Nanobody design against a peptidase M23 domain-containing protein

The target was a peptidase M23 domain-containing protein from Actinomycetes, or possibly one domain of it: MRWFAVLVLVGAMLSAPARADDGRLDWPLRPRPAVLRVFDAPSPDWLPGHRGVDLAGAAGQPVVAAAAGTVAFAGPVGGRPVVSVAHPGGLRTSYEPVRASVRAGTLVAAGGLLGELMAGHPGCGATACLHWGAMWGPSSRAAYVDPLGLLASTPVRLKPLHE

The starting nanobody, numbered sequentially like the target, was: EVQLVESGGGLVQPGGSLTLSCAASGFTVSKNKMAWYRQAPGKKRELVAGIDIDGNTKYMDSVKGRFTISRDNAKNSVYLQMNSLRAEDTAVYYCAAAVEVGAILRDYWGQGTLVTVSS

Predicted starting complex, target first:
């Protein structure tokens, strides 16, 4: 009885790590886009940098939620249309420039439509670029992270090439 | 709507002091990270000093012990006290804030104020 309780505790501890697809993101553009500008938010976070990645796309292309969540914001910010999604566990993702087809409070599934990609992202080297951000914590304390590091397809170990 | 206005730059002799001021509008200074940057001719813009919402401060190595960042929440302003100024401190100084608008963080910059350290 007592040694079984110890095994149950060890089993619970071993199951505590998130599974490979738990809390992970999918690409917000389909098919998988080229990355035109990488995440570059050096420490400390007051340095000039890039708080997300720029993904190649086309104007009018569907933009989809990278994970299930609730739309936190959809509308213009400084004249640029933005969508933000709050995910379980405190992660938020942001998508700009996106003409939203959803509004704040909308529940979305992973792959759920958020809206259309717009042209006009500064420094875009493609027909249109999606700026895709990921961040932890509340607004005033937001900590931005590289969304590529949260992709469900990002292995803990290097994997063979997929089709 | 978000504006940052620097003042207090000027010509000063080596070893002298200046106080830079940054008046903020469109957001609350105490609720956001605030920083001073500088850019010397032909150089990249670099962080000089920062203050976070908890009041923790950070400084670039070359200014530690000489410069002090502070804020006045009643005036919604941030200051940079610069002491023991050196020729290499000559630059345009910018007030900067990272302000969340519409659930995304954007950087805002003032117009800059010139500090010249010269005998």

All structures and binding outcomes described here were predicted by computation, and none came from an experiment.

1. Introducing I53T in CDR2 with A103G and L105F in CDR3 was predicted to lower binding. Binder I53 had rested against target R141, and the A103 backbone had hydrogen-bonded to target R92. Binder L105 had touched target R51 and Y144, with a backbone hydrogen bond to the latter. The variant could not be placed reliably, no single swap could be blamed, and the starting design was kept.

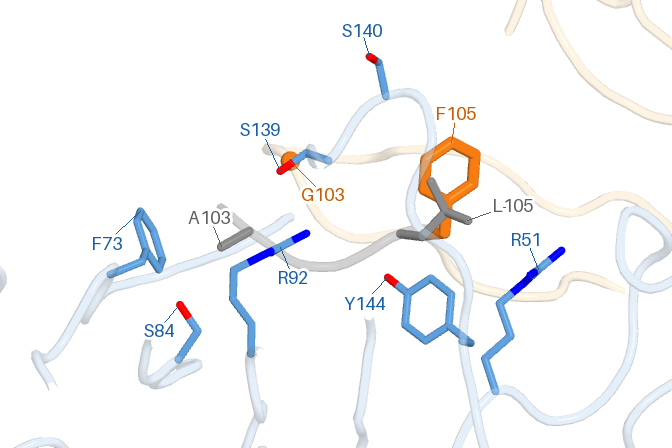
L105F and A103G near target R51, R92 and Y144, with old side chains gray, new ones orange and target residues blue. Throughout, dashed lines are the polar contacts of just the one model drawn; the text goes by what most predictions agree on, which may be fewer bonds.

2. Taken on its own, R106Y in CDR3 appeared to disfavor binding in the model. The arginine had lain against target V77 and formed a salt bridge with target E96, despite the like charge of target R80 nearby. Losing that bridge may have mattered, but the tyrosine's position was too uncertain to tell. The swap was dropped.

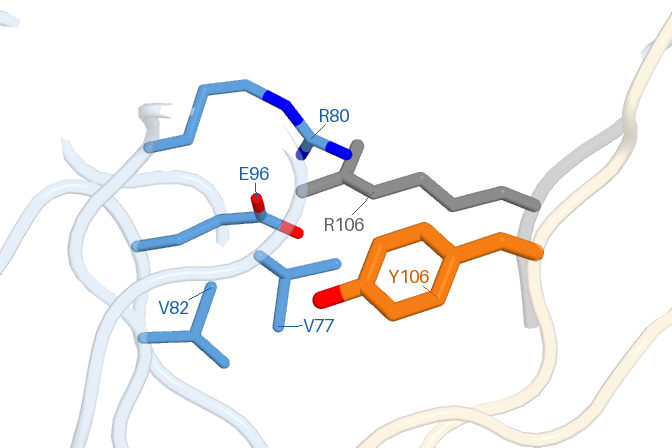
R106Y beside target V77, R80 and E96.

3. With E100D and G102A applied in CDR3, predicted binding was reduced. Binder E100 had formed a salt bridge with target R92 and a hydrogen bond with target S139, while G102 only grazed target F73, V77 and V82. The shorter aspartate may have fallen short of its partners, though no dependable structure emerged and the swaps were not separated. Neither was kept.

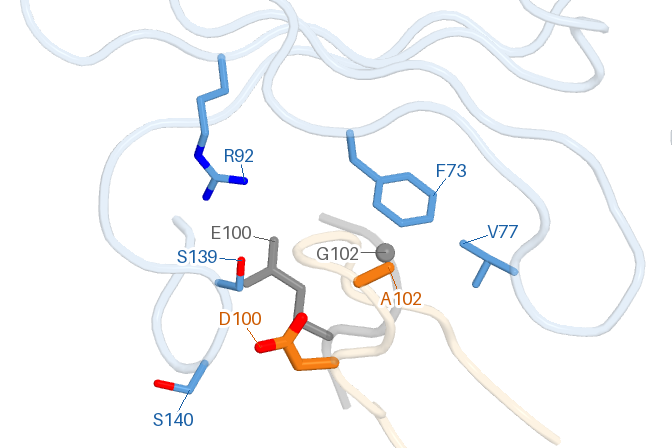
E100D and G102A near target F73, V77, R92 and S139.

4. Our calculations indicated that K31I in CDR1 with A98L and D107H in CDR3 strongly favored complex formation. Binder position 107 traded a salt bridge with target R51 for a hydrogen bond to the target W46 backbone and packing against target P48. The larger L98 brushed target D45 and W46 as well as R51, while position 31 still only skimmed target S140.

Elsewhere, hydrogen bonds appeared from the binder M34 backbone to target W46 and from binder E100 to target Y144. Those from binder Y37 to the target L47 backbone and from the binder A103 backbone to target R92 disappeared. A closer fit around target W46 may explain the gain, but no swap could be credited alone. This became the best design so far.

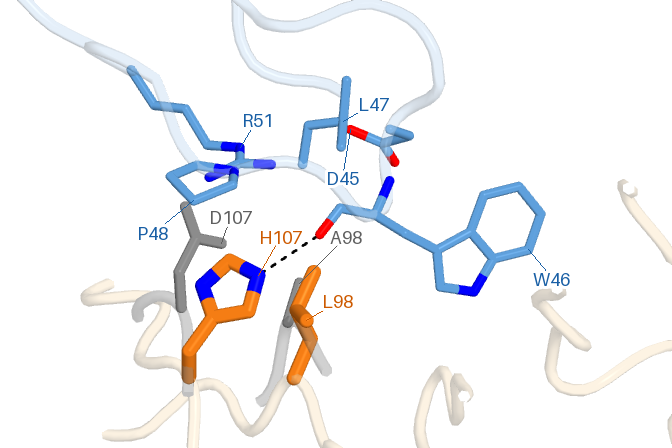
D107H and A98L around target D45, W46, P48 and R51.

5. Introducing K33Y in CDR1 was predicted to lower binding sharply. The lysine had lain along target D45 and W46 and paired its charge with D45. Tyrosine is bulkier and cannot form that salt bridge, which plausibly explains the loss, although the new complex could not be modelled with confidence. K33 stayed.

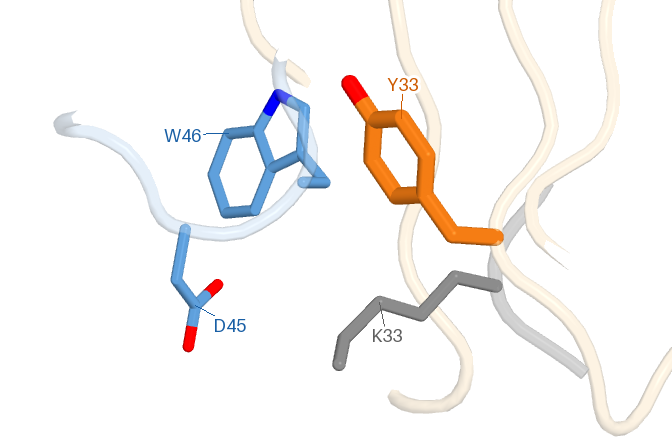
K33Y beside target D45 and W46.

6. Taken on its own, G102A appeared to favor predicted binding. Glycine had made only glancing contact with target F73, V77, V82 and S84, whereas alanine packed against F73, probably filling a small hydrophobic gap with its methyl group. The swap was carried forward. It also cast suspicion on E100D in round 3, although the surrounding design had since changed.

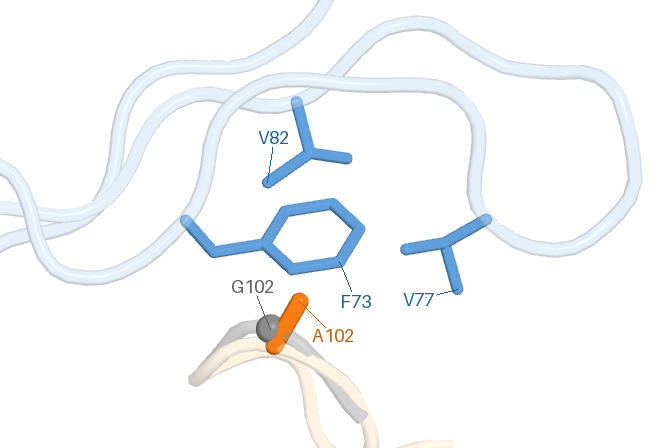
G102A near target F73, V77 and V82.

7. With I53L and D54N in CDR2 and I104L in CDR3 applied, binding was expected to be reduced. Binder L53 kept its contacts with target S140 and R141, and L104 added target S94 to V82 and E96. Neutral N54, however, lost the salt bridge to target R141 and found no lasting partner. Binder E100 gained contact with target M135 and lost its hydrogen bond to target Y144, which bonded to the binder A103 and L105 backbones instead. The missing bridge seemed the likeliest cause, but was not tested alone. All three swaps were discarded.

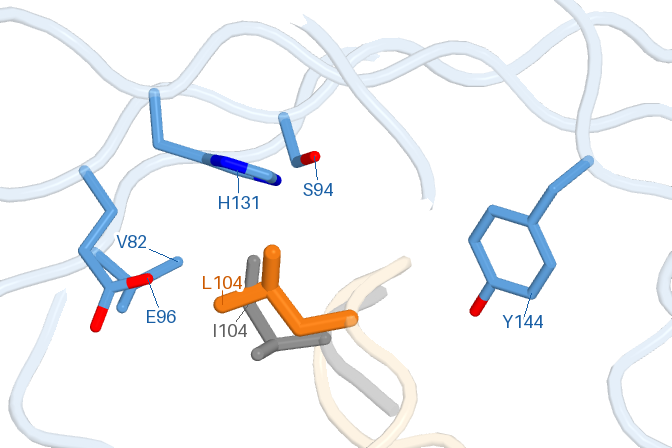
I104L among target V82, S94 and E96.

8. Our calculations indicated that A102Y strongly disfavored complex formation. Tyrosine still met target F73, as alanine had, but binder L98 shifted its packing from target W46 to R51. The large ring may have displaced CDR3, though these modest contact changes did not fully explain so large a loss. Alanine was retained.

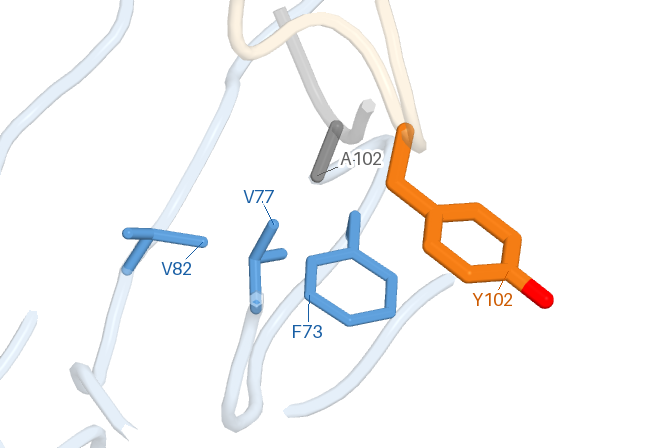
A102Y near target F73, V77 and V82.

9. Introducing I53V and K58Y in CDR2 was predicted to raise binding. The smaller V53 stayed against target R141 but let go of target S140. Binder Y58 met target P44 and W46 just as lysine had, and its flat ring may have matched their rings better. The individual contributions were unresolved, and both swaps entered the best design so far.

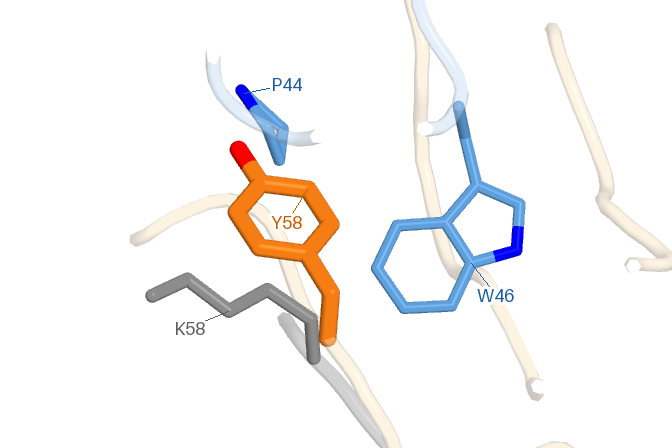
K58Y beside target P44 and W46.

10. Taken on its own, D52W in CDR2 appeared to disfavor modelled binding heavily. The small aspartate had sat directly against target W46, so a tryptophan there may have crowded it. No trustworthy arrangement of the complex was available to check this, and the swap was dropped.

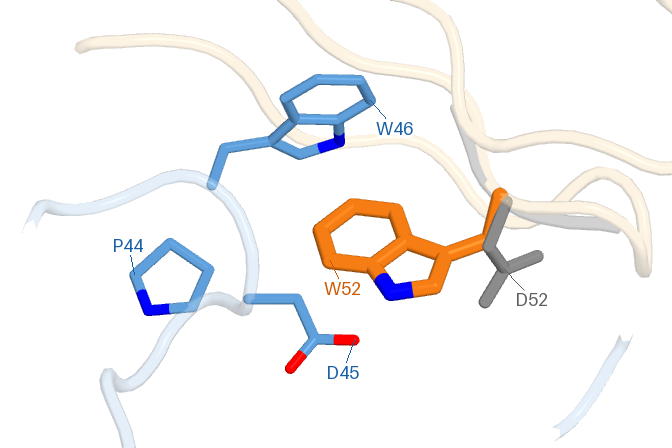
D52W near target P44, D45 and W46.

11. With I104N applied, predicted binding was greatly reduced. Isoleucine had packed against target V82, S94 and E96, whereas asparagine hydrogen-bonded to S94 and E96. Binder V53 gained contact with target S140, and the binder I51 backbone lost its hydrogen bond to target W46. Polar groups must shed water to enter an interface, and the new bonds probably repaid neither that cost nor the lost packing. I104 stayed.

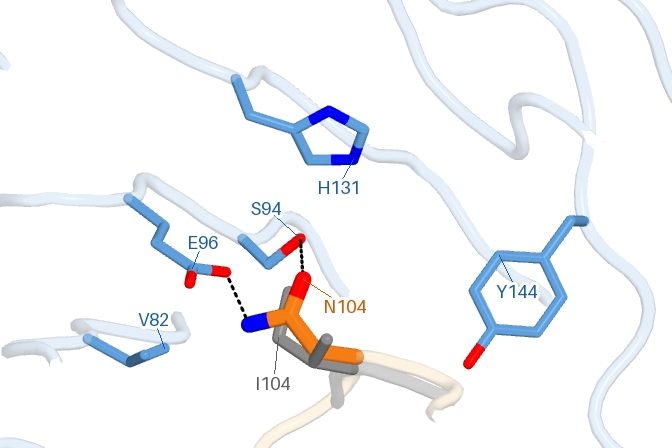
I104N among target V82, S94 and E96.

12. Our calculations indicated that A103G favored complex formation. Alanine had leaned on target M135, while glycine made a backbone hydrogen bond to target Y144, perhaps because it let the loop bend more freely. The swap was carried forward. In hindsight, the loss in round 1 may have come from its companion swaps or from the earlier setting.

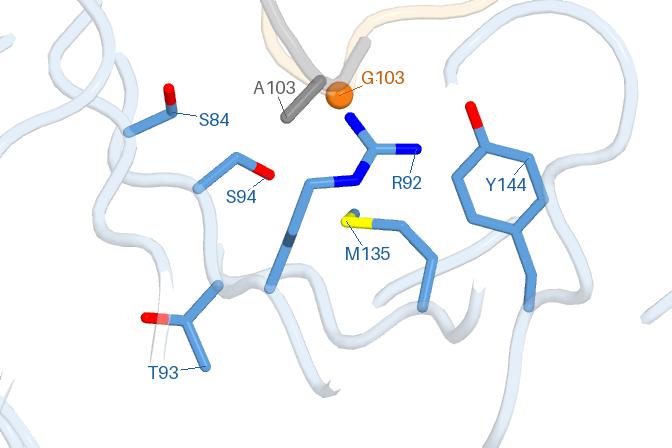
A103G near target R92, M135 and Y144.

13. Introducing A102L and R106I was predicted to lower binding substantially. Binder A102 had packed against target F73, while R106 by now only grazed target V77, G78 and R80. The variant had no clear placement on the target. Crowding at position 102 would agree with round 8, but R106I could also have contributed. Neither was kept.

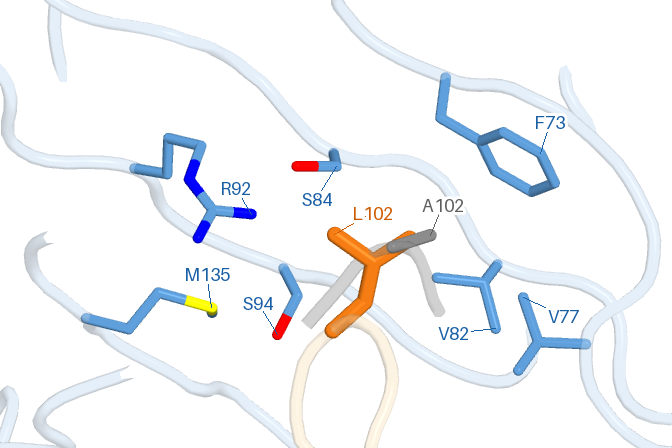
A102L near target F73, V77, V82 and S84.

14. Taken on its own, D52K appeared to disfavor computed binding. Lysine still touched target W46, but target R141 lost both its packing with binder V53 and its salt bridge with binder D54. Binder L105 also came away from target Y144. The longer, positive side chain may have disturbed CDR2 or repelled that arginine. D52 remained.

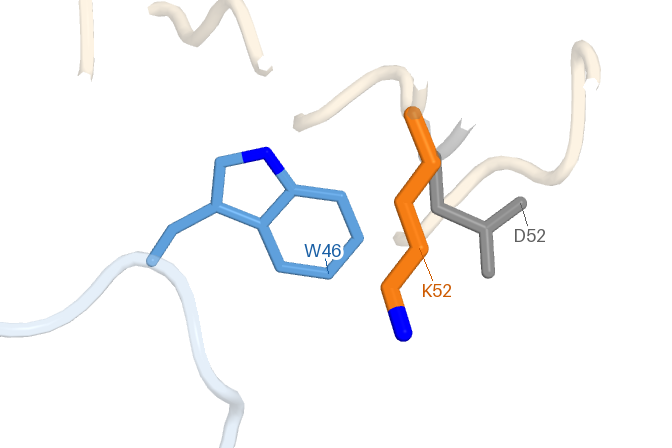
D52K beside target W46.

15. With Y58R applied, binding was expected to be reduced. Both side chains lay against target P44 and W46, and binder I104 gained contact with target V77, so the contacts alone did not explain the loss. Together with round 9, it suggested that this surface suited an aromatic ring better than a flexible, positive side chain. Y58 stayed.

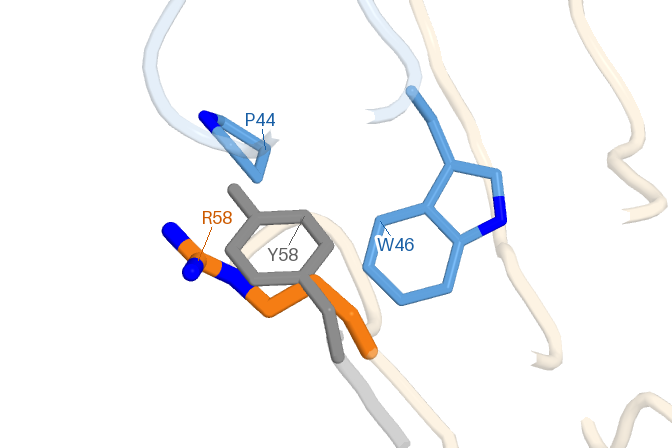
Y58R beside target P44 and W46.

16. Our calculations indicated that D54L with L98V strongly disfavored complex formation. Binder L54 touched target R141 but could not replace the salt bridge, while the smaller V98 still reached target W46. Losing the charge pair would agree with round 7, though thinner packing at position 98 may have shared the blame. Both were discarded.

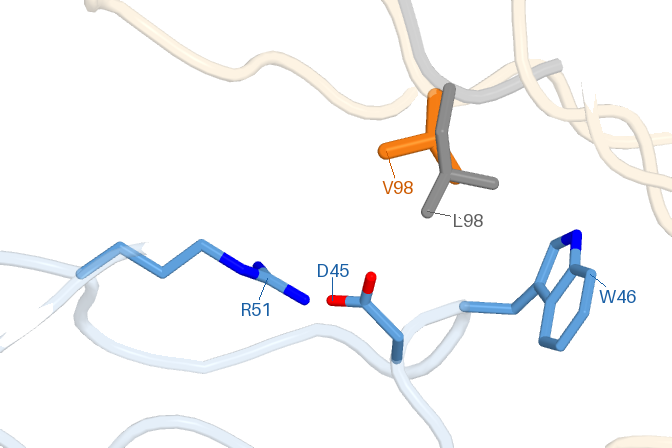
L98V near target D45, W46 and R51.

The best design overall carried K31I, I53V, K58Y, A98L, G102A, A103G and D107H, and was predicted to bind far better than the start, with a confidently modelled interface: EVQLVESGGGLVQPGGSLTLSCAASGFTVSINKMAWYRQAPGKKRELVAGIDVDGNTYYMDSVKGRFTISRDNAKNSVYLQMNSLRAEDTAVYYCAALVEVAGILRHYWGQGTLVTVSS

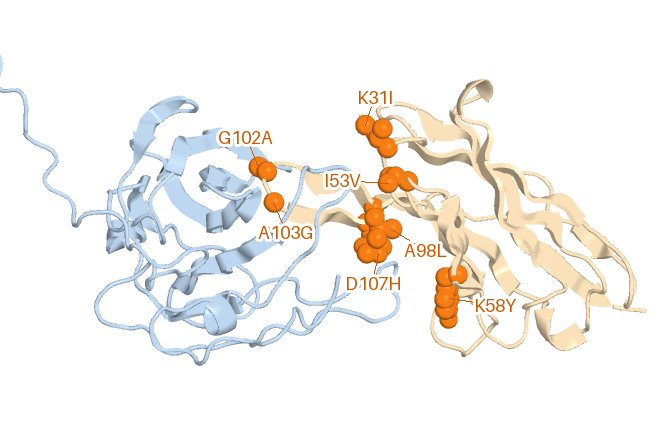
The whole final complex, with the target pale blue, the binder pale orange and side chains changed from the start as orange spheres.

The predictions favored a binder that surrounded target W46 and its loop. Binder K33 supplied a positive charge for target D45, while a small D52, aromatic Y58 and aliphatic L98 packed against the tryptophan alongside framework A35 and L47. Binder Y37, H107 and the M34 and I51 backbones added hydrogen bonds to it. Beyond that loop, the favored designs kept acidic side chains at binder positions 54 and 100, facing target R141 and R92.

In CDR3, the predictions favored a small alanine at 102 against target F73, glycine at 103 bonding to target Y144, and hydrophobic isoleucine at 104 against target V82, flanked by the packing of binder V101 and L105. They argued against bulky side chains at 52 or 102, a polar one at 104, arginine at 58, and tyrosine in place of K33 or R106. Neutralizing D54 or shortening E100 also looked unfavorable, although those changes were only tried alongside other swaps.